The binder covers a patch of the target where an exposed phenylalanine on a helix lies between two polar areas: a lysine-rich strand on one side and a short, glycine-containing loop on the other. The target is KH domain-containing, RNA-binding, signal transduction-associated protein 3, and the binder is an antibody Fv.

Target sequence: IDKFQKGEGKEDEKYIDVVINKNMKLGQKVLIPVKQFPKFNFVGKLLGPRGNSLKRLQEETLTKMSILGKGSMRDKAKEEELRKSGEAKYFHLNDDLHVLIEVFAPPAEAYARMGHALEEIKKFLIP

Starting design, heavy chain then light chain: VH: QVQLKQSGPGLVQPGGSLSITCTVSGFFHAGYEDHWVRQSPGKGLEWLGVINSSKHPRYNTPFTSRLSINKDNSKSQVFFKMNSLQSNDTAIYYCARAFEGFAFYVEYWGQGTLVTVSA VL: DIQMTQSPVILSVSPGERVSFSCRASQSIGNSVHWYQQRTNGSPRLLIKYAHDLESGIPSRFSGSGSGTDFTLSINSVESEDIADYYCQQWKRFPLTFGAGTKLELK

In silico complex, binder last:
């Protein structure tokens, strides 16, 4: 016998808004451990030849990855110039070196992509 | 659902201090910036400052000497404190949250806190 | 500081009409403009980002155009729910600044 237990009538007009497959935005900053390994070129490892390693990583994980923060630009004099310029897009140059991972997808897929990206990027953060 | 809930409202005497707590719910992952914007009939919308996910703040220049923005990521709270208020500081103060990146496009706004500065 | 000048101050239109909001920056800022809607007693609501990109959940009757110093928000066919104040905001340089707003009202 299929008997469904309903709650008391006092809460019957309370509705759950079921929104299926709407995209959500996820972002994670992953610190690059330059303090622990000061001689290692993490930016070079992450980018690979002509940036192809980072491109492949983004394609495999279906995420957007940006190397940001202090030390993210090759030209350190230019980096300092831009940091002091007052341009809002360079606000991140005041932060420690990191990778920003971004996902825009339905909730279940967004979490799966982020988890996959975090597992893959760990391989690049070990010397 | 994402919500930014602000403490308030406030009545402040000239020379006094303003403190507003913005409590954020519905976010589970870091990667956002918290901005403060006020709105008054005389000046419209005025950006006051920002604090990023690493707790690095930036203030609008006229406010640097009397404004402090802090946050507690573990409690999902953002704190706004401004000192030395005068009558022209009367405004609605908003906390606002943006996904951290290269631009301030604010997707989520608090309900606003009306602050009146009068004797 | 970059000044954002909005015109006109008030737009009065009939439902179904096309309307355009003007925003001018005091210096060239590329596409570094966002547009917000604010209804009476409400908080601002993001409509357009990067001058052209419609925010998720915003009706397709809204669009943005322009680059450099001159920017336009358009509503293709105004609906009664569009009665609000509209603001442009630049993000090219700190401090971030807003225009003074344009009020949309129905005739």
């Amino acid at each position: 016998i299929d008997k469904f237990q309903k709650g008391e009538g006092k809460e019957d007009e309370k509705y759950i808004d079921v929104v299926i497959n709407k995209n959500m935005k996820l972002g994670q900053k992953v610190l690059i451990p330059v303090k622990q390994f000061p001689k290692f070129n993490f930016v070079g490892k992450l980018l690979g030849p002509r940036g192809n390693s980072l491109k492949r990583l983004q394609e495999e994980t279906l995420t957007k990855m940006s190397i940001l923060g202090k030390g993210s630009m090759r030209d350190k004099a230019k980096e300092e110039e831009l940091r002091k310029s007052g341009e809002a897009k360079y606000f991140h140059l005041n932060d420690d070196l990191h990778v920003l991972i971004e996902v825009f997808a339905p909730p279940a897929e967004a979490y799966a992509r982020m988890g996959h990206a975090l597992e893959e990027i760990k391989k690049f953060l070990i010397p | 659902q994402v919500q930014l809930k602000q403490s308030g409202p406030g009545l402040v005497q000239p020379g006094g201090s303003l403190s507003i707590t913005c409590t954020v719910s519905g976010f589970f992952h870091a990667g956002y910036e918290d901005h403060w914007v006020r709105q008054s009939p005389g000046k419209g919308l005025e950006w006051l400052g920002v604090i990023n996910s690493s707790k690095h703040p930036r203030y609008n220049t006229p406010f640097t000497s009397r404004l402090s923005i802090n946050k507690d990521n573990s409690k999902s709270q953002v704190f706004f404190k401004m000192n030395s208020l005068q009558s022209n500081d009367t405004a609605i103060y908003y906390c606002a949250r943006a996904f951290e990146g290269f631009a301030f496009y604010v997707e989520y706004w608090g309900q606003g806190t009306l602050v009146t500065v009068s004797a | 500081d970059i000044q954002m000048t909005q015109s006109p101050v008030i737009l009065s239109v009939s439902p179904g009409e096309r309307v355009s909001f003007s925003c001018r920056a005091s210096q060239s800022i590329g596409n570094s403009v966002h547009w917000y809607q604010q209804r009476t007693n409400g908080s601002p609501r993001l409509l357009i980002k990067y001058a052209h990109d419609l925010e998720s959940g915003i009706p397709s009757r809204f669009s943005g155009s322009g680059s450099g110093t001159d920017f336009t928000l358009s509503i293709n066919s105004v609906e009664s729910e569009d009665i609000a104040d509209y603001y442009c905001q630049q993000w090219k340089r700190f401090p971030l600044t807003f225009g003074a707003g344009t009020k949309l009202e129905l005739k």

Residues are numbered sequentially along each chain; H: and L: mark the binder's heavy and light chains, and target residues are called as such. Every structure and every binding effect described here is computed, and none has been measured.

In the starting model, target Phe91 is the hub. H:Val50, H:Asn52, H:His56 and H:Arg58 from CDR-H2 pack on it, as does L:Phe94 from CDR-L3. H:Phe99 in CDR-H3 lies along the strand from target Lys25 to Gly27, and H:Ser53, H:Ser54 and H:Glu100 engage target Lys29. On the loop, L:Lys92 and L:Phe94 pair backbone to backbone with target Ala88 and Gly86. This design is the first reference.

## Variant 1: H:Gly31Tyr

H:Gly31 sits in CDR-H1 and only grazes target Gly27. The mutation puts a large aromatic side chain there.

Probably, H:Gly31Tyr leaves the binder binding the target just as tightly, so the reference is unchanged. In the model, H:Tyr31 packs on target Gly27, Gln28 and Lys29. The added contact may be offset by the cost of ordering a bulky side chain on a polar, exposed strand.

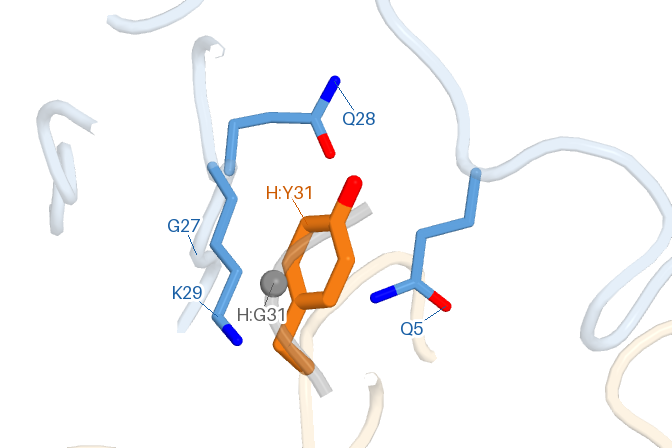
Close-up of H:Gly31Tyr near target Gly27, Gln28 and Lys29, with the old side chain in gray, the new one in orange and the target's residues in blue. Dashes in these pictures mark polar contacts in a single prediction; the text goes by what most predictions agree on, which may be fewer bonds.

## Variant 2: H:Arg58Gln with H:Phe102Leu

H:Arg58, in CDR-H2, packs on target Phe91. H:Phe102, in CDR-H3, packs on target Leu68 and His92. One mutation removes a positive charge; the other trades an aromatic ring for a smaller hydrophobic side chain.

The pair is likely an improvement, and both mutations enter the reference. H:Gln58 still packs on target Phe91, while H:Leu102 makes only slight contact with target Lys64 and Ser66. Nearby, H:Phe104 now packs on target Lys89, and L:Arg93 forms a salt bridge with target Glu87. These neighboring gains may explain the result, but the two mutations are not separated.

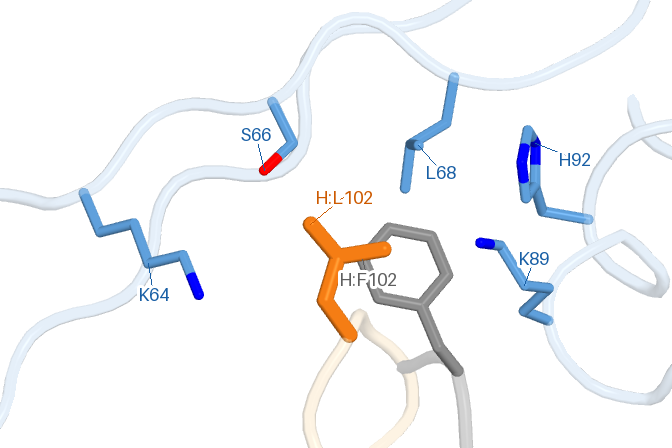
Close-up of H:Phe102Leu with target Lys64, Ser66, Leu68, Lys89 and His92.

## Variant 3: H:Ser54His, H:His56Leu and H:Leu102Gln

In the reference, H:Ser54 hydrogen-bonds to target Lys29, H:His56 packs on target Phe91 and Asn94, and H:Leu102 has its slight contacts with target Lys64 and Ser66. All three change together.

The predicted outcome for engagement of the target is a large loss, and the reference stands. H:His54 keeps the hydrogen bond and also packs on target Lys29, but H:Leu56 reaches only target Asn94, and H:Gln102 has no lasting contact. The whole binder shifts, losing H:Phe99 on target Leu26, H:Phe104 on target Lys89 and the L:Arg93 salt bridge. Loss of the aromatic contact with target Phe91 may contribute, though no single mutation can be blamed.

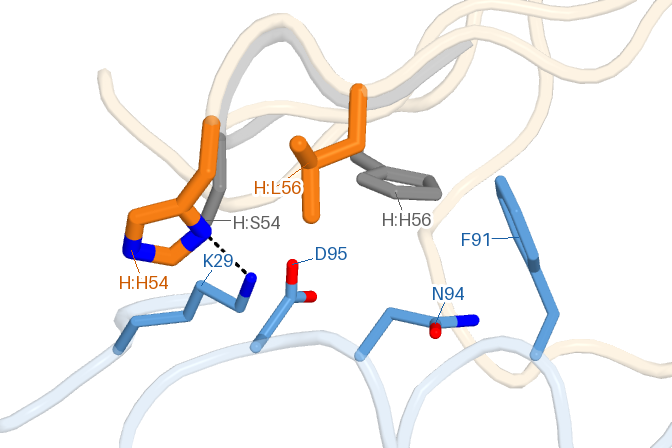
Close-up of H:His56Leu and H:Ser54His with target Lys29, Phe91, Asn94 and Asp95.

## Variant 4: H:His56Asn

This mutation tests position 56 alone. H:His56 packs on target Phe91 and Asn94; asparagine is smaller and polar, with no ring.

Probably, H:His56Asn leaves the binder binding the target just as tightly, and the reference keeps histidine. The side chain of H:Asn56 hydrogen-bonds to the backbone of target Asn94 and to target Asp95. These polar contacts plausibly make up for the lost packing on target Phe91.

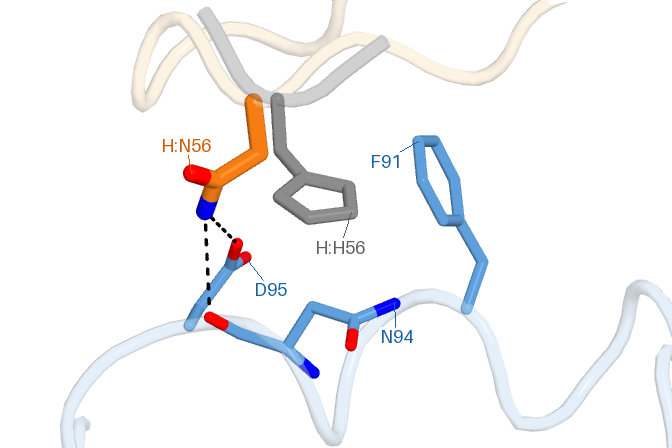
Close-up of H:His56Asn with target Phe91, Asn94 and Asp95.

## Variant 5: H:Val106Ile

H:Val106 lies in CDR-H3 without a lasting target contact. Isoleucine adds a little hydrophobic bulk.

H:Val106Ile is likely a wash, and the reference does not change. H:Ile106 does not reach the target either, but its neighbors rearrange. The side chain of H:His29 hydrogen-bonds to the backbone of target Gly27, H:Leu102 packs on target Lys89, and H:Phe104 moves from target Lys89 to Phe91. H:Phe99 loses its packing on target Gly27 and Glu102. The gains and losses may simply cancel.

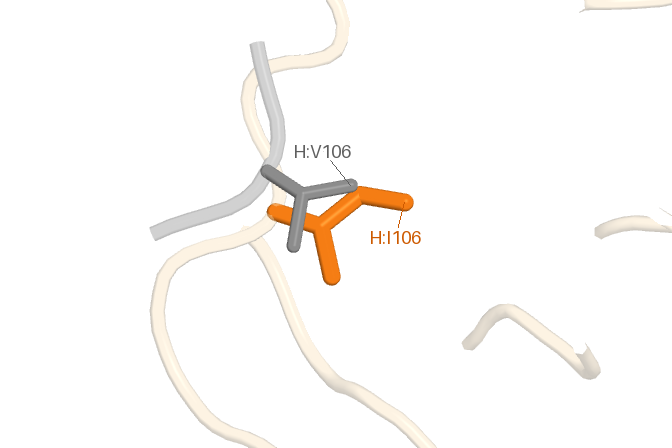
Close-up of H:Val106Ile, with no target residue close enough to be drawn.

## Variant 6: H:Ala30Thr

H:Ala30, in CDR-H1, lightly touches target Gly27 and Gln28. Threonine adds a hydroxyl group beside this strand.

The predicted outcome of H:Ala30Thr for engagement of the target is no change, so alanine stays in the reference. H:Thr30 makes only a light contact with target Gly27. The hydroxyl finds no hydrogen bond to the target here, which fits the flat result.

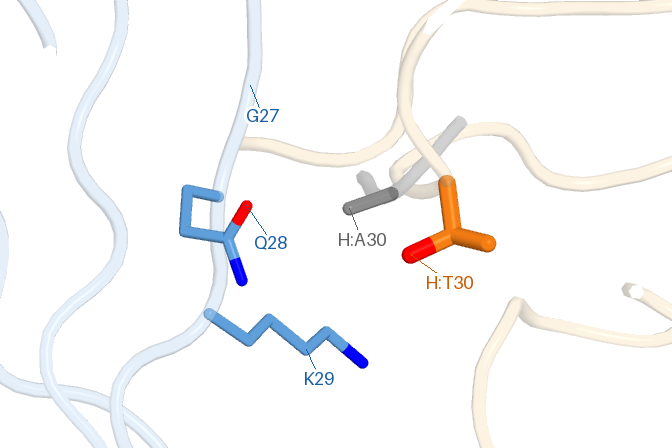
Close-up of H:Ala30Thr with target Gly27, Gln28 and Lys29.

## Variant 7: H:Phe99Trp

H:Phe99 packs on target Lys25, Leu26, Gly27 and Glu102. Tryptophan is larger, still aromatic, and able to hydrogen-bond.

Probably, H:Phe99Trp leaves the binder holding the target just as tightly, and phenylalanine remains. H:Trp99 packs on the same four residues and adds a hydrogen bond to target Glu102, while H:Tyr105 loses its hydrogen bond to target Lys25. One polar contact appears to be exchanged for another.

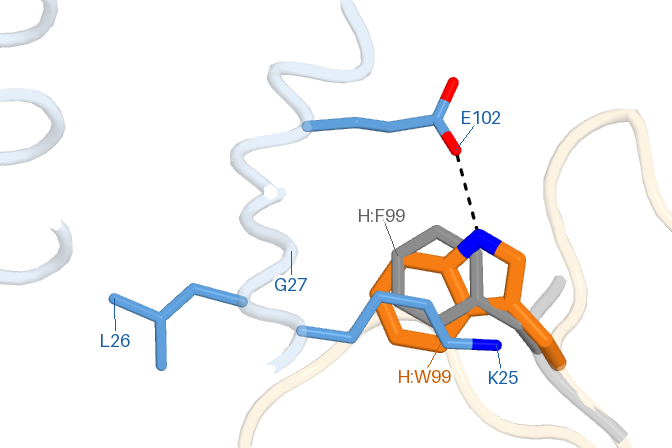
Close-up of H:Phe99Trp with target Lys25, Leu26, Gly27 and Glu102.

## Variant 8: H:Ala30Thr with H:Phe99Asp

Threonine at position 30 returns, now with an acid replacing H:Phe99. The reference residues are H:Ala30, lightly touching target Gly27 and Gln28, and H:Phe99, packed along the strand and on target Glu102.

The pair is likely a setback, and neither mutation is kept. H:Thr30 now pairs backbone to backbone with target Gly27, and its side chain hydrogen-bonds to the backbone of target Gly27 and Lys29. H:His29 packs on target Gly27. H:Asp99 forms a salt bridge with target Lys25 but sits close to target Glu102, and the H:Tyr105 hydrogen bond to target Lys25 is lost. Repulsion between the two acids may outweigh the gains.

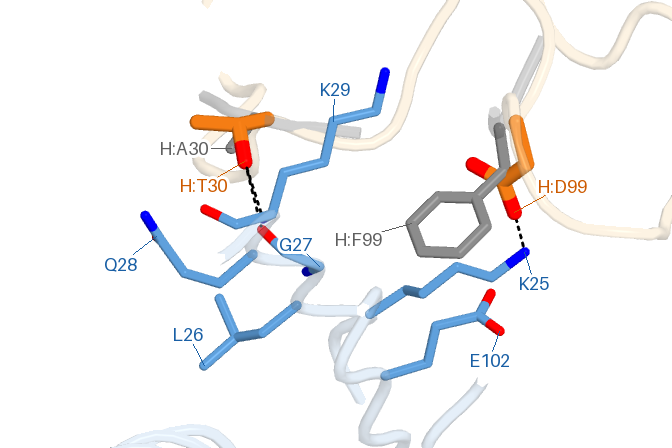
Close-up of H:Phe99Asp and H:Ala30Thr with target Lys25, Leu26, Gly27, Gln28, Lys29 and Glu102.

## Variant 9: H:Phe99Asp

Here the acid is tested alone, again replacing the packing of H:Phe99 on target Lys25, Leu26, Gly27 and Glu102.

The predicted outcome of H:Phe99Asp for engagement of the target is no change, and the reference stays put. H:Asp99 forms the salt bridge with target Lys25, this time without a close approach to target Glu102. H:Phe28 pairs backbone to backbone with target Gly27, and H:His29 packs on target Gly27 and Leu100; the H:Tyr105 hydrogen bond is again lost. The new charge pairing probably compensates for the lost aromatic packing.

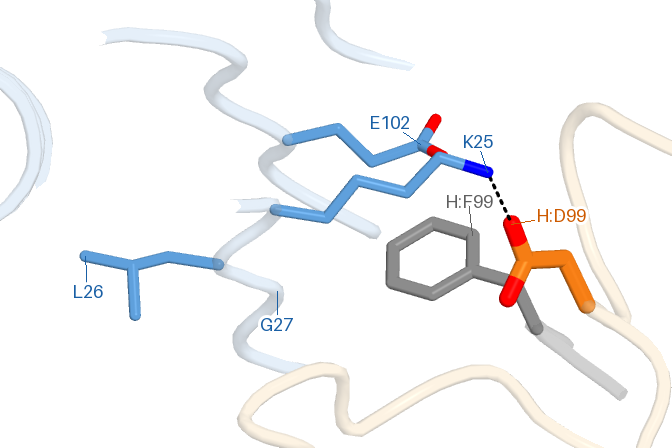
Close-up of H:Phe99Asp with target Lys25, Leu26, Gly27 and Glu102.

## Variant 10: H:Asn52Asp with L:Arg93Gly

H:Asn52 packs on target Phe91 and hydrogen-bonds to target Asp95. The side chain of L:Arg93 hydrogen-bonds to the backbone of target Ser85, packs on target Gly86 and forms a salt bridge with target Glu87. One mutation adds an acid, and the other removes a whole side chain.

Probably, the pair leaves the binder binding the target much less tightly, and the reference is retained. The model does not place this variant reliably, so its new contacts cannot be read. A negative charge near target Asp95 and the loss of arginine's contacts are both plausible causes, and the pair does not separate them.

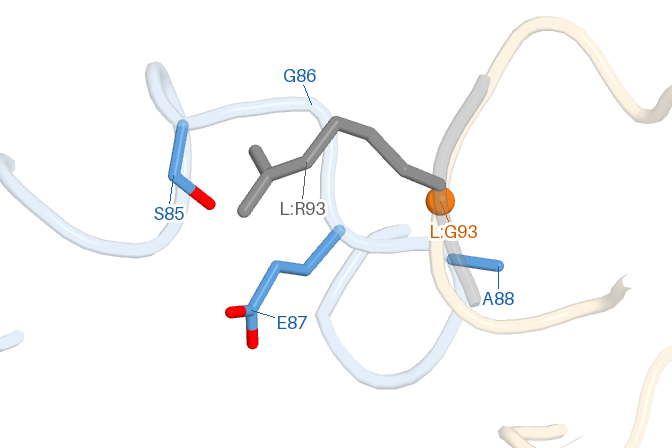
Close-up of L:Arg93Gly, laid onto the earlier design's pose, with target Ser85, Gly86, Glu87 and Ala88.

## Variant 11: H:Ala30Thr, H:Glu33Phe and H:His56Tyr

H:Ala30 and H:Glu33, both in CDR-H1, make only light contacts, the first with target Gly27 and Gln28 and the second with target Phe91. H:His56 packs on target Phe91 and Asn94.

The trio is likely an improvement, and all three mutations join the reference. H:Phe33 packs on target Phe91; H:Tyr56 keeps its predecessor's packing and adds a hydrogen bond to target Asn94. H:Thr30 pairs backbone to backbone with target Gly27, while its side chain hydrogen-bonds to target Gln28 and to the backbone of target Lys29.

Elsewhere, H:Ser54 gains a hydrogen bond to target Asp95 as H:Asn52 loses its own. H:Glu100 gives up its salt bridge with target Lys29, hydrogen-bonds to target His98 and packs on target Leu100. H:Phe99 leaves target Glu102. More aromatic surface around target Phe91 is a reasonable explanation, but the shares of the three mutations remain unknown.

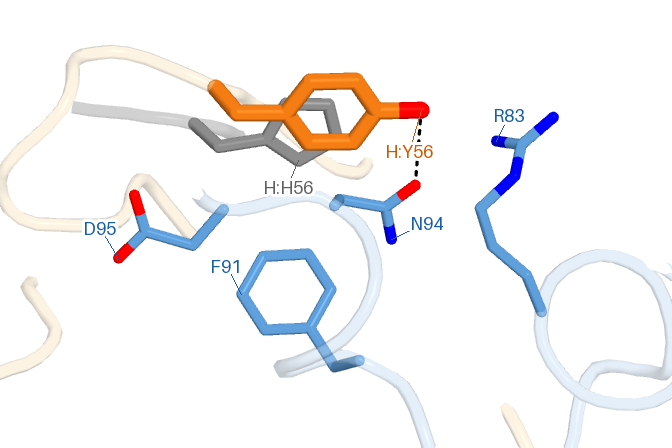
Close-up of H:His56Tyr with target Arg83, Phe91, Asn94 and Asp95.

## Variant 12: H:His29Tyr with H:Thr30Arg

H:His29 packs on target Leu26 and Gly27, and its side chain hydrogen-bonds to the backbone of target Gly27. H:Thr30 has the hydrogen bonds just described. Both give way to larger side chains.

The predicted outcome for engagement of the target is a loss, so both mutations are dropped. H:Tyr29 packs on target Lys25, Leu26 and Gly27 and hydrogen-bonds to target Glu102. H:Arg30 keeps the backbone pairing and packs on target Gln28, but threonine's side-chain hydrogen bonds disappear, as does the salt bridge between H:Glu107 and target Lys25. Those lost polar contacts may outweigh the extra packing.

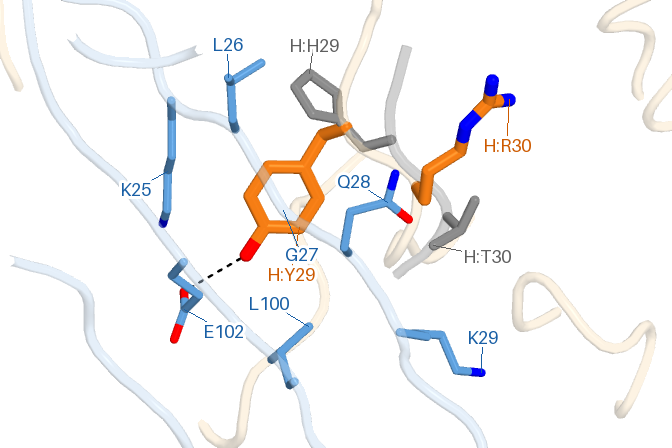
Close-up of H:His29Tyr and H:Thr30Arg with target Lys25, Leu26, Gly27, Gln28, Lys29, Leu100 and Glu102.

## Variant 13: H:His29Ser

Position 29 now changes alone, from the histidine that contacts target Leu26 and Gly27 to a small polar residue.

Probably, H:His29Ser leaves the binder gripping the target more tightly, and serine enters the reference. Its side chain still hydrogen-bonds to the backbone of target Gly27 and packs there, though contact with target Leu26 is gone. The backbone of H:Thr30 gains a hydrogen bond to target Gln28. A small polar side chain seems to keep the useful bond with less bulk.

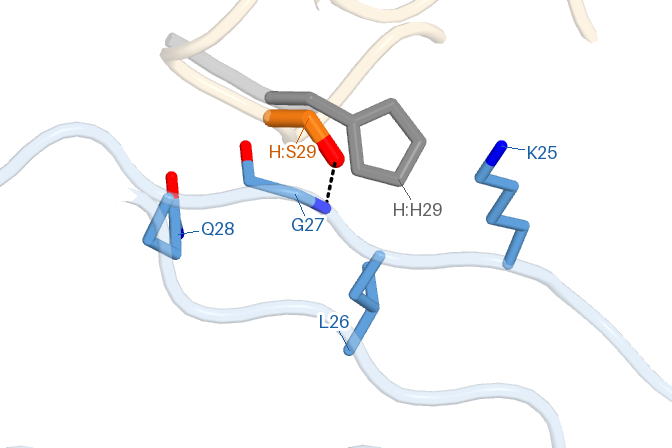
Close-up of H:His29Ser with target Lys25, Leu26, Gly27 and Gln28.

## Variant 14: H:Gly31Gln, H:Asn52Gln and H:Phe99Asp

In the current reference, H:Gly31 pairs backbone to backbone with target Gly27, H:Asn52 packs on target Phe91, and H:Phe99 packs on target Lys25 and Leu26.

The trio is likely a severe setback, and the reference is unchanged. H:Gln31 packs on target Lys29 and Leu100 but loses the backbone pairing. H:Gln52 still packs on target Phe91, and its side chain hydrogen-bonds to that residue's backbone. H:Asp99 only brushes target Lys25, without a salt bridge.

L:Arg93 regains its salt bridge with target Glu87, and H:Glu100 no longer crowds target Asp95. However, hydrogen bonds from H:Ser54 to target Lys29 and from the backbone of H:Thr30 to target Gln28 are lost. Weaker contact along the strand may explain the drop, with no one mutation isolated.

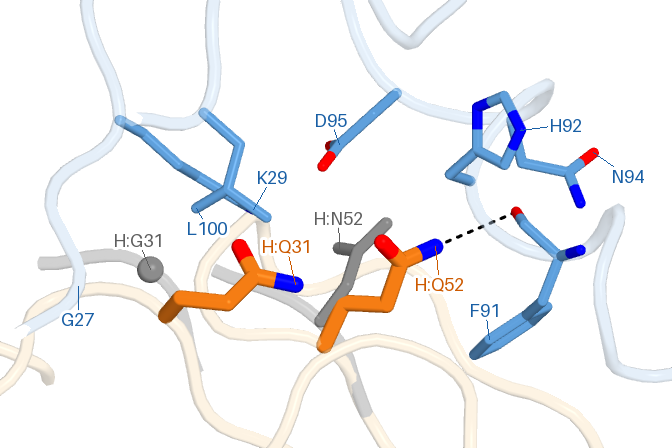
Close-up of H:Gly31Gln and H:Asn52Gln with target Gly27, Lys29, Phe91, His92, Asn94, Asp95 and Leu100.

## Variant 15: H:Gly31Asn with H:Tyr56Asn

H:Gly31 again starts from its backbone pairing with target Gly27. H:Tyr56 packs on target Phe91 and Asn94 and hydrogen-bonds to target Asn94.

The predicted outcome for engagement of the target is a loss, and neither mutation is adopted. H:Asn31 packs on target Gly27, Lys29 and Leu100 without the backbone pairing. The side chain of H:Asn56 hydrogen-bonds to the backbone of target Asn94 and to target Asp95. Polar contacts also appear from H:Asn52 to target Asp95, H:Glu100 to Lys29 and L:Arg93 to Glu87.

Against these, H:Thr30 loses its backbone hydrogen bond to target Gln28 and its side-chain bond to the backbone of target Lys29, and H:Val50 leaves target Phe91. The new polar contacts may not repay the lost packing and strand pairing, but the pair cannot say which position matters more.

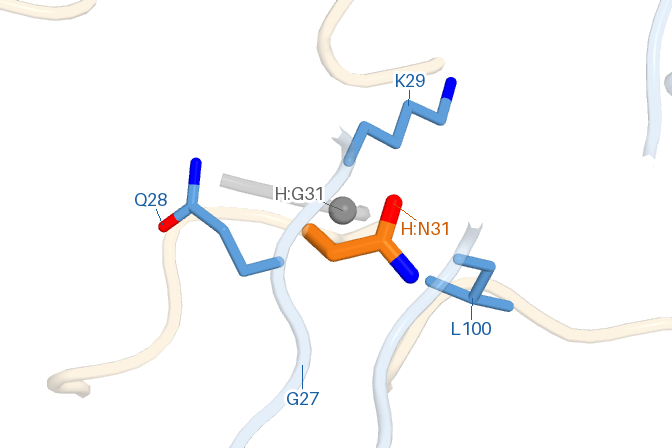
Close-up of H:Gly31Asn with target Gly27, Gln28, Lys29 and Leu100.

## The best design

The best design is the reference set by H:His29Ser. It carries H:His29Ser, H:Ala30Thr, H:Glu33Phe, H:His56Tyr, H:Arg58Gln and H:Phe102Leu, and is predicted to bind far better than the starting design.

Final design, heavy chain then light chain: VH: QVQLKQSGPGLVQPGGSLSITCTVSGFFSTGYFDHWVRQSPGKGLEWLGVINSSKYPQYNTPFTSRLSINKDNSKSQVFFKMNSLQSNDTAIYYCARAFEGLAFYVEYWGQGTLVTVSA VL: DIQMTQSPVILSVSPGERVSFSCRASQSIGNSVHWYQQRTNGSPRLLIKYAHDLESGIPSRFSGSGSGTDFTLSINSVESEDIADYYCQQWKRFPLTFGAGTKLELK

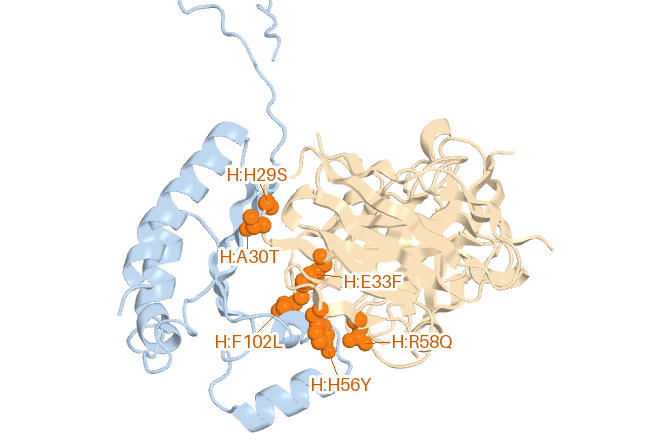
The whole final complex, with the target in pale blue, the binder in pale orange and the side chains that differ from the start as orange spheres.

## What this target wants from a binder

The predictions favor surrounding target Phe91 with hydrophobic and aromatic side chains. H:Phe33, H:Val50, H:Tyr56, H:Phe104 and L:Phe94 do this in the best model, helped by H:Asn52 and H:Gln58. At position 56, tyrosine belongs to a successful trio. Asparagine matches histidine when tested alone, but appears in a losing pair when it replaces tyrosine; leucine appears only in a losing trio.

Along target Gly27 to Lys29, they favor a compact CDR-H1 that can hydrogen-bond to the strand. Serine at position 29 has the clearest support, since it helps on its own. Threonine at 30 is neutral alone and part of both a losing pair and the winning trio, so its value depends on its surroundings. Glycine at 31 is worth keeping once it pairs with target Gly27: tyrosine was neutral before that pairing formed, and glutamine and asparagine came with losses after it.

At position 99, phenylalanine and tryptophan look equivalent. Aspartate can pair with target Lys25 and is neutral alone, but it is risky near target Glu102 and features in two losing combinations. On the loop side, L:Arg93 is best left in place, and an acid at H:52, near target Asp95, best avoided; both cautions rest on one unseparated pair. The broader lesson is to judge a new contact by what it displaces, because added packing or charge often brings no predicted gain here.